Student: The target is the carrier domain of enniatin synthetase from Fusarium oxysporum. Its site combines helices and loops, and the binder is an antibody Fv.

Target sequence: SSGTDTETKLESIWITSLDLEPGSANMSATFFEMGGNSIIAIKMVNMARSNGIELKVSDIYQNPTLAGLKAIVIGTS

Starting Fv: VH: QITLKESGPTLVKPTQTLTLTCTFSGFSLTTGGVGISWIRQPPGKALEWLALIDWNDKKYNNPSLKSRLTVTKDTSKNQVVLTMTNMDPVDTATYYCARGMQGFEFGYWGQGTLVTVSS VL: DIQMTQSPSSLSTSVGDRVTITCRASQGILDLLAWYQQKPGKAPKLLIYEADSLRSGVASRFSGSGSGTDFTFTISSLQPEDVATYFCQQLYSEPPTFGQGTKLEIK

How should I read the comparisons?

Tutor: Structures and outcomes alike are computed, not measured, with binding changes reflecting how a prediction model rates each variant's interface. Each round modifies the best design so far, the reference. HC and LC mark the binder's heavy and light chains, unlabelled residues are the target's, and numbering is sequential along each chain.

Student: Round 1 changes HC Tyr60 to Ser and LC Asp31 to Leu. The tyrosine hydrogen-bonds to Asn37 and rests on Ile39, while the aspartate forms salt bridges with Arg49 and Lys56. What happens?

Tutor: Computed binding goes down sharply, and the variant cannot be placed reliably. Losing both the ring and the charge pairing probably matters, but their effects can't be separated.

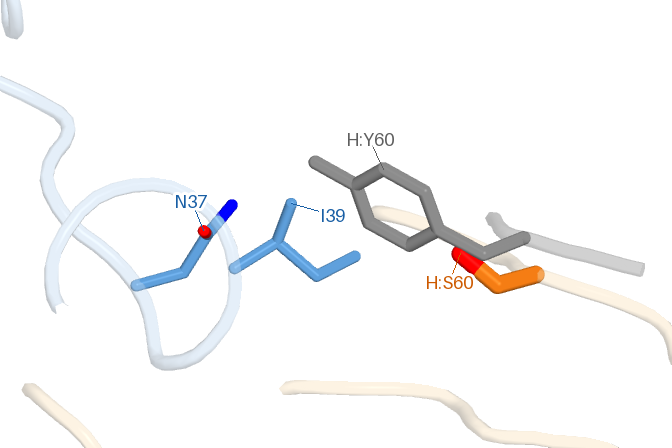
HC Tyr60 to Ser near Asn37 and Ile39, with the old side chain gray, the new one orange and target residues blue. Each close-up shows one of several predicted models, with close polar atoms joined by dashes; the description keeps to bonds found in a majority of the models.

Student: Round 2 takes LC Leu30 to Arg, LC Leu32 to Ile and LC Tyr92 to Ser. The originals respectively contact Arg49, graze Asn46 and Val57, and lie against Asn46.

Tutor: It scores about level with the reference. The arginine pairs with Glu54 but sits near positive Arg49, so attraction and repulsion may cancel. The serine hydrogen-bonds to Asn46, and the isoleucine brushes Val45.

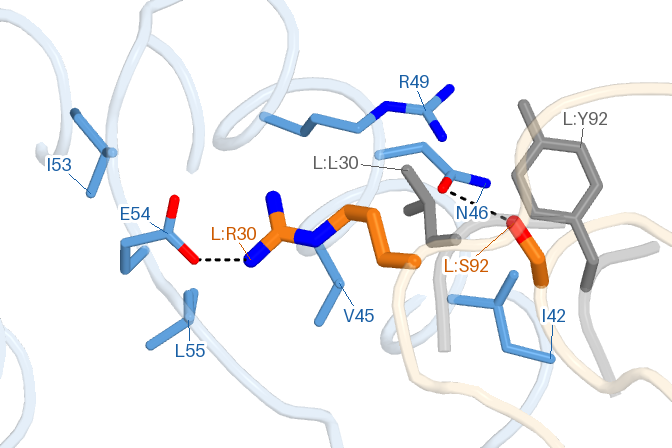
LC Leu30 to Arg and LC Tyr92 to Ser, near Asn46, Arg49 and Glu54.

Student: What about LC Tyr92 to Leu and LC Glu94 to Phe, replacing residues that touch Asn46 and Ile39?

Tutor: Computed binding hardly moves, so the start remains the reference. The leucine meets Arg49 and the phenylalanine keeps Ile39, apparently an even trade.

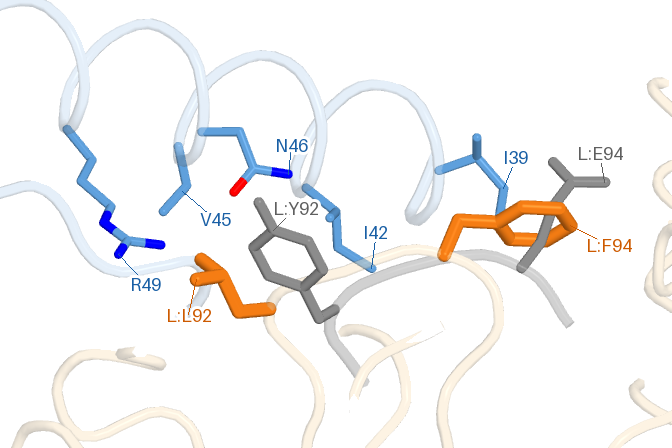
LC Tyr92 to Leu and LC Glu94 to Phe, near Ile39, Asn46 and Arg49.

Student: Round 4 changes HC Met101 to Ile and HC Phe104 to Leu in CDR-H3. The methionine grazes Tyr61, and the ring sits against Ile39 and Ile42.

Tutor: This scores far above the reference, and both replacements carry forward. The leucine fits against Ser38 and Ile42, while the isoleucine has no lasting target contact. Leucine may suit this helix better, or isoleucine may shape the loop; neither is tested alone.

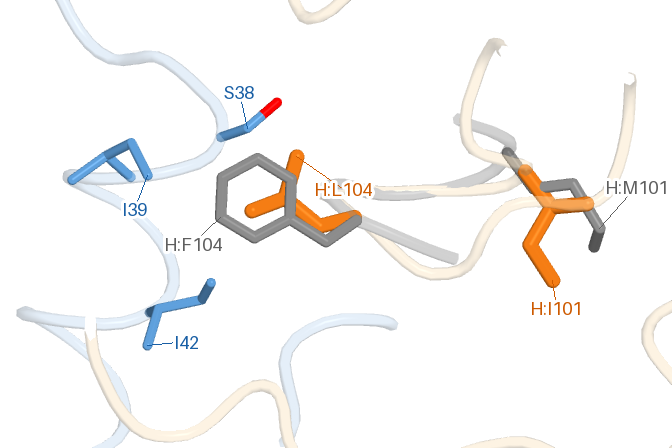
HC Phe104 to Leu and HC Met101 to Ile, with Ser38, Ile39 and Ile42.

Student: Next come HC Gly32 to Phe and HC Tyr60 to Leu. The glycine just reaches the target's Phe32, and the tyrosine engages Asn37 and Ile39.

Tutor: Computed binding goes down. The new ring meets the target's Phe32 and Glu33, but leucine keeps only Ile39, and neighboring CDR-H2 contacts disappear. Extra packing seemingly cannot make up for lost hydrogen bonding around Asn37.

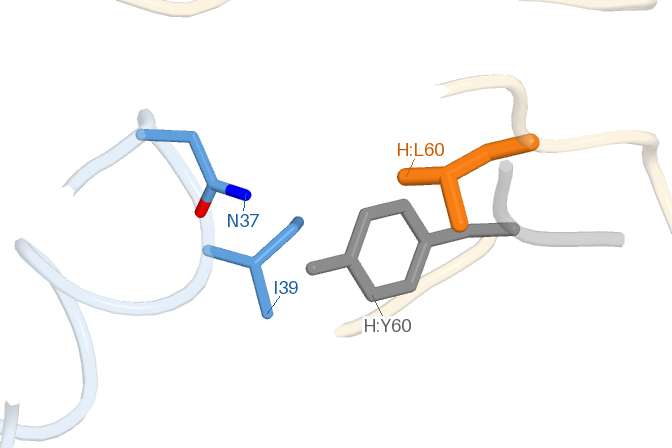
HC Tyr60 to Leu beside Asn37 and Ile39.

Student: Round 6 takes HC Leu104 to Gly and LC Leu32 to Met. The former contacts Ser38 and Ile42; the latter skims Asn46 and Val57.

Tutor: It scores below the reference. Methionine reaches Ile42 and Val45, but glycine only brushes Ser38, and HC Gly103 loses its backbone hydrogen bond to Tyr61. Removing the side chain may loosen CDR-H3.

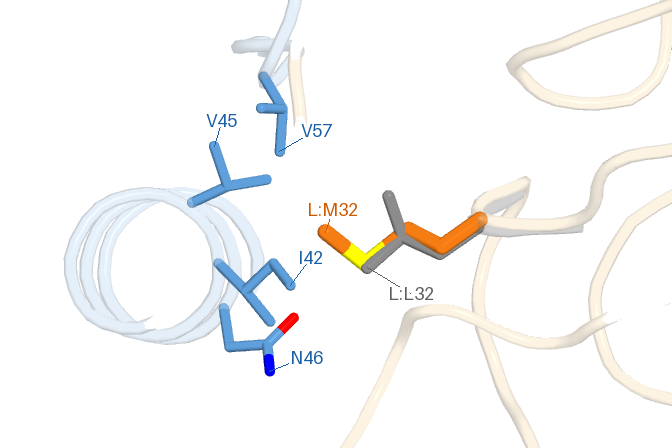
LC Leu32 to Met among Ile42, Val45, Asn46 and Val57.

Student: And HC Gly32 to Tyr, HC Asp54 to Gly and HC Tyr60 to Asn? The glycine grazes the target's Phe32, the other two touch Asn37, and the tyrosine also covers Ile39.

Tutor: That falls far below the reference, with no dependable binding arrangement. Changing both partners of Asn37 together is a plausible cause.

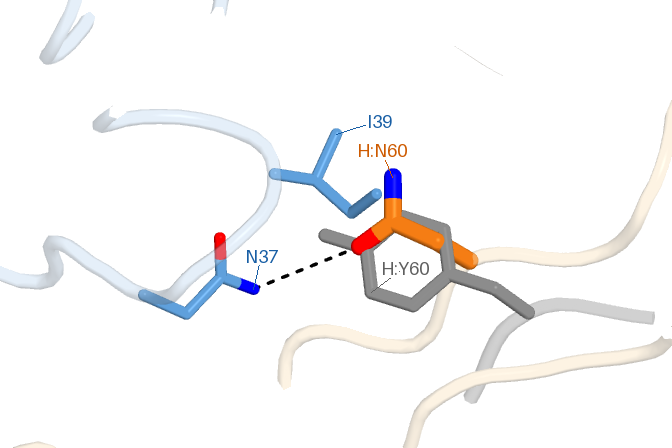
HC Tyr60 to Asn beside Asn37 and Ile39.

Student: Round 8 pairs HC Tyr60 to Thr, at those same Asn37 and Ile39 contacts, with LC Leu91 to Tyr, where leucine lightly touches Ile42.

Tutor: Computed binding goes down. Threonine scarcely reaches Ile39 and makes no bond to Asn37, while the new tyrosine still only grazes Ile42. Threonine is probably too short, despite its hydroxyl.

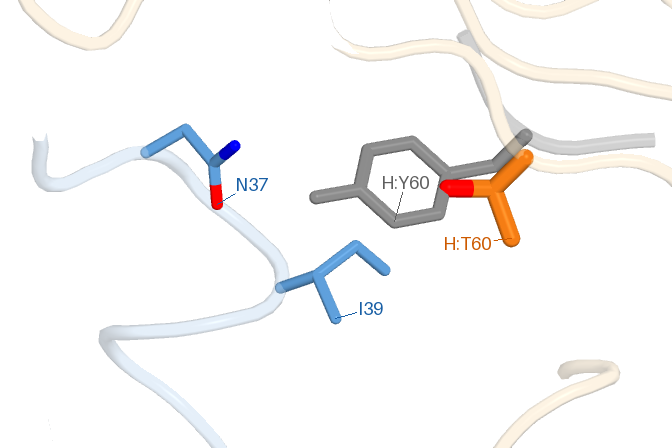
HC Tyr60 to Thr beside Asn37 and Ile39.

Student: Round 9 changes HC Gly32 to Tyr, LC Leu30 to Val and LC Tyr92 to Leu. The originals respectively brush the target's Phe32 and contact Arg49 and Asn46.

Tutor: The variant scores below the reference. The light-chain contacts persist, and the new tyrosine lies against the target's Phe32 and Glu33, so the contacts don't explain the drop.

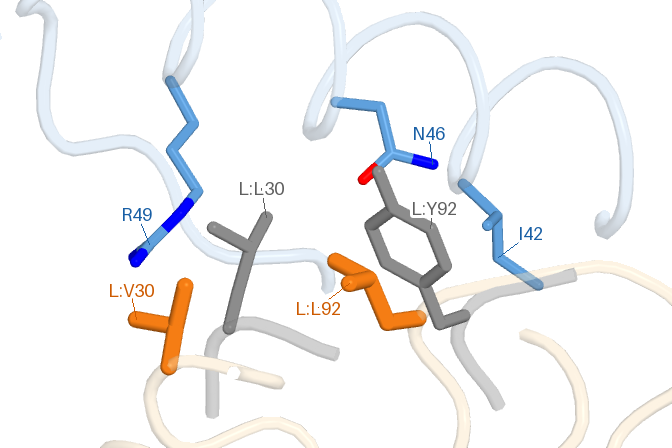
LC Tyr92 to Leu and LC Leu30 to Val, near Asn46 and Arg49.

Student: What of LC Leu91 to Asn and LC Tyr92 to Asn in CDR-L3? The leucine skims Ile42; the tyrosine rests on Asn46 and bonds to it through its backbone.

Tutor: Computed binding goes up, making this the reference. LC Asn92 hydrogen-bonds to Asn46, while LC Asn91 stays marginal to Ile42. An amide may suit polar Asn46 better than a ring, though neither replacement is isolated.

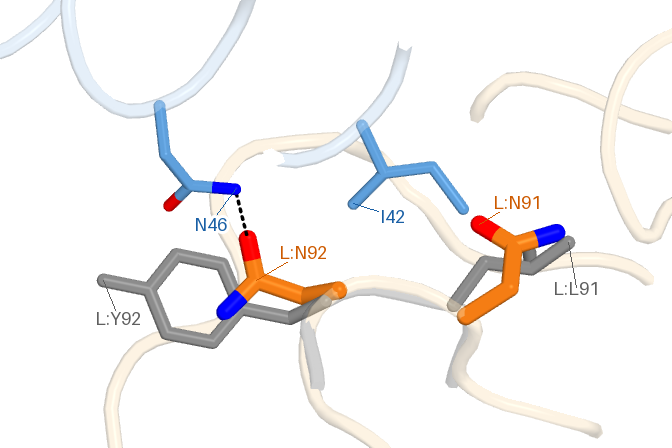
LC Tyr92 to Asn and LC Leu91 to Asn, near Ile42 and Asn46.

Student: Round 11 takes HC Asp54 to Lys, HC Gly103 to Tyr and LC Leu30 to Ile. The aspartate bonds to Asn37, the glycine's backbone bonds to Tyr61, and the leucine touches Asn46 and Arg49.

Tutor: It scores far below the reference, and no trustworthy pose emerges. Tyrosine may crowd the glycine's space, and lysine may disrupt the Asn37 contact.

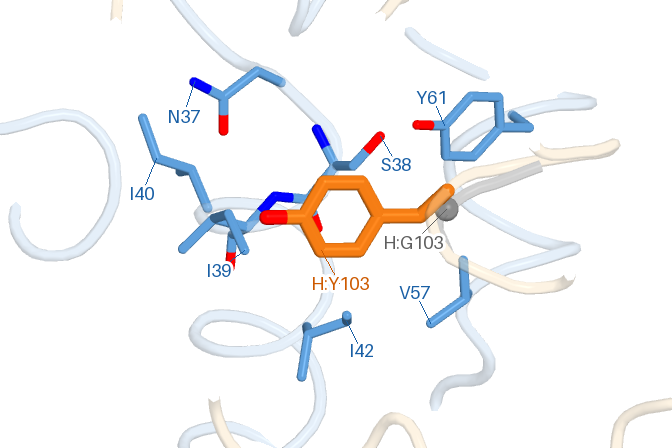
HC Gly103 to Tyr, laid onto the reference pose, near Ser38, Ile42 and Tyr61.

Student: How about LC Leu32 to Met and LC Glu50 to Trp? The leucine grazes Ile42, Asn46 and Val57. The glutamate lies along Lys56 and hydrogen-bonds to Ser58 and the backbone of Val57 and Ser58.

Tutor: Computed binding goes down steeply. Methionine contacts Ile42 and tryptophan covers Lys56 and Val57, but those hydrogen bonds vanish. This patch likely needs an acceptor, which tryptophan's side chain lacks.

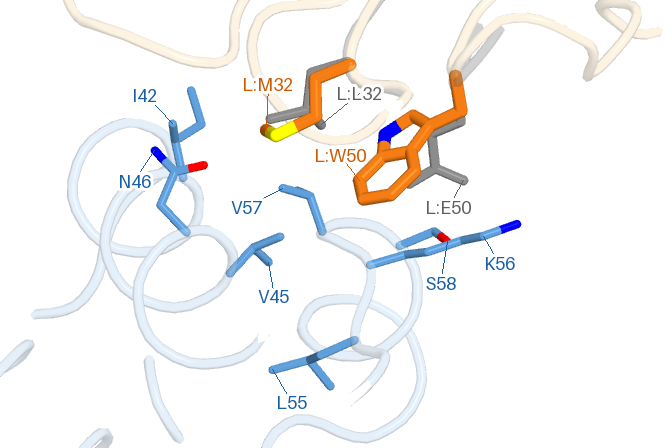
LC Glu50 to Trp and LC Leu32 to Met, near Ile42, Lys56, Val57 and Ser58.

Student: Round 13 changes HC Leu52 to Lys and LC Leu30 to Asp. The first leucine sits on Ile39, the second on Asn46 and Arg49.

Tutor: The pair scores far below the reference. Aspartate gains a salt bridge with Arg49 and lysine bonds to Ser38, but the leucine's Ile39 contact goes, as does LC Asn92's bond to Asn46. Placing a charge beside nonpolar Ile39 may be costly.

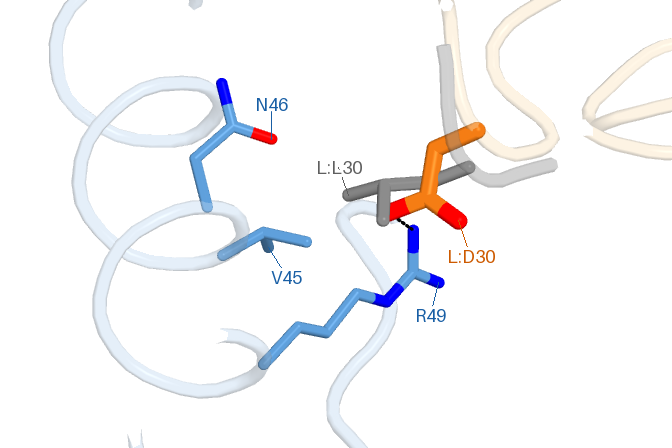
LC Leu30 to Asp near Val45, Asn46 and Arg49.

Student: Then HC Gln102 to Pro and HC Leu104 to Thr? The glutamine contacts Ser58 and Tyr61, the leucine Ser38 and Ile42.

Tutor: Computed binding goes down. Threonine keeps the leucine's partners and adds Val57, but proline only brushes Tyr61, and HC Gly103 loses its bond there. Poorer packing on Tyr61 or threonine's polarity could be responsible.

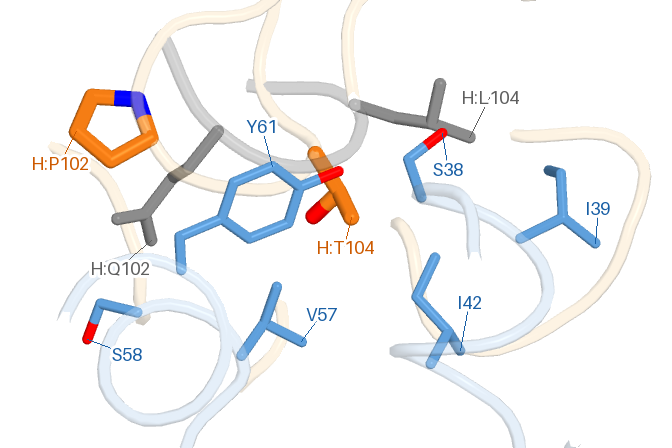
HC Leu104 to Thr and HC Gln102 to Pro, near Ile42, Ser58 and Tyr61.

Student: Round 15 takes HC Gly103 to Ala, HC Leu104 to Asn and LC Leu30 to Tyr. Their respective partners are Tyr61, Ser38 with Ile42, and Asn46 with Arg49.

Tutor: It scores below the reference. Alanine touches Ser38 and Tyr61, whose hydrogen bond shifts to HC Gln102's backbone. Asparagine bonds to Ser38, and tyrosine keeps Arg49. Losing nonpolar cover on Ile42 may contribute.

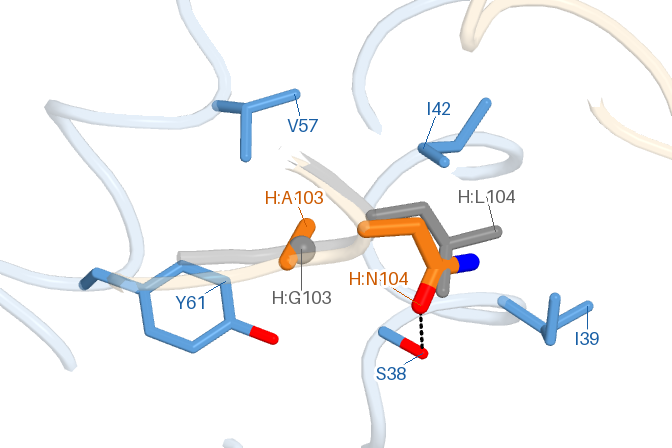
HC Gly103 to Ala and HC Leu104 to Asn, near Ser38, Ile42 and Tyr61.

Student: What about HC Trp55 to Phe with HC Gln102 to Pro? The tryptophan rests on the target's Phe32 and bonds to Gly36's backbone; the glutamine meets Ser58 and Tyr61.

Tutor: Computed binding is essentially unchanged, and the reference stays. The new ring contacts Phe32 and Asn37, and proline lies against Tyr61. The Gly36 bond and HC Gly103's bond to Tyr61 both go, suggesting neither is indispensable.

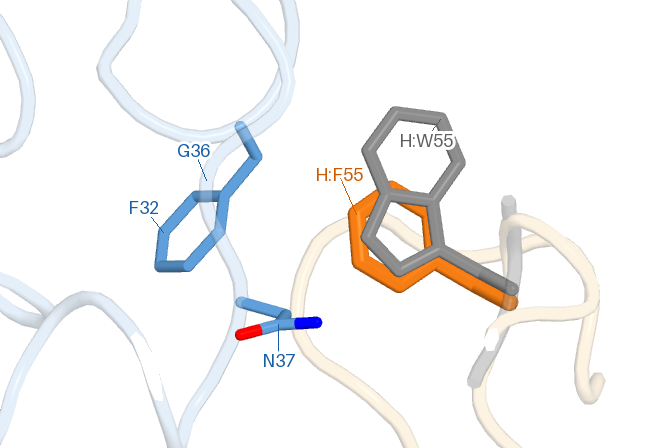
HC Trp55 to Phe near the target's Phe32, Gly36 and Asn37.

Student: Round 17 combines HC Trp55 to Phe, LC Asp31 to Glu and LC Asn91 to Leu. The tryptophan engages Phe32 and Gly36, the aspartate pairs with Arg49 and Lys56, and the asparagine grazes Ile42.

Tutor: This scores above the reference and replaces it. Phenylalanine again meets Phe32 and Asn37. Glutamate keeps the Arg49 salt bridge and lies along Lys56, though near negative Glu54. The restored leucine only skims Ile42, and HC Leu104 loses its contact there. These contacts don't clearly explain the gain.

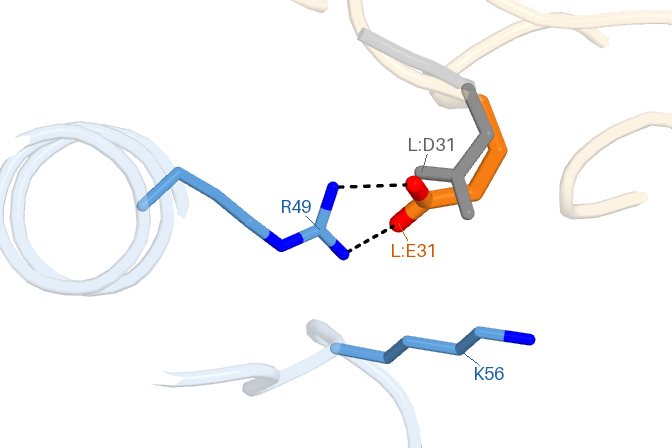
LC Asp31 to Glu beside Arg49 and Lys56.

Student: Which design comes out best overall?

Tutor: That one, with a confidently predicted interface and computed binding far above the start. It carries HC Trp55 to Phe, HC Met101 to Ile, HC Phe104 to Leu, LC Asp31 to Glu and LC Tyr92 to Asn.

Its sequence: VH: QITLKESGPTLVKPTQTLTLTCTFSGFSLTTGGVGISWIRQPPGKALEWLALIDFNDKKYNNPSLKSRLTVTKDTSKNQVVLTMTNMDPVDTATYYCARGIQGLEFGYWGQGTLVTVSS VL: DIQMTQSPSSLSTSVGDRVTITCRASQGILELLAWYQQKPGKAPKLLIYEADSLRSGVASRFSGSGSGTDFTFTISSLQPEDVATYFCQQLNSEPPTFGQGTKLEIK

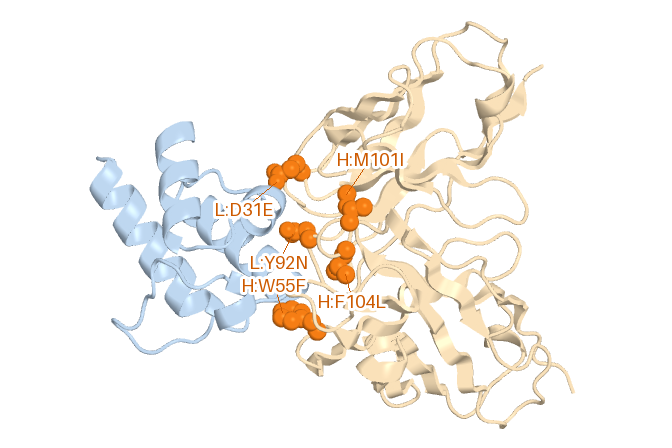
The whole final complex, target pale blue and binder pale orange, with side chains that differ from the start as orange spheres.

Student: So what does this target want from a binder?

Tutor: Replacements come in groups, so individual roles are inferred. Around Asn37 and Ile39, the predictions favor hydrogen bonds from HC Asp54 and HC Tyr60 beside nonpolar HC Leu52, with an aromatic ring at HC position 55 against Phe32. In CDR-H3, they favor HC Ile101 together with HC Leu104, while HC Gln102 and tiny HC Gly103 hold Tyr61.

On the light chain, they favor an acid at LC position 31 facing Arg49, LC Glu50 accepting hydrogen bonds at Ser58, and LC Leu30 and polar LC Asn92 beside Asn46. They disfavor variants that shorten HC Tyr60, put lysine at HC positions 52 or 54, add bulk at HC Gly103, make HC Leu104 tiny or polar, or trade the light chain's acids at positions 31 and 50 for hydrophobic side chains.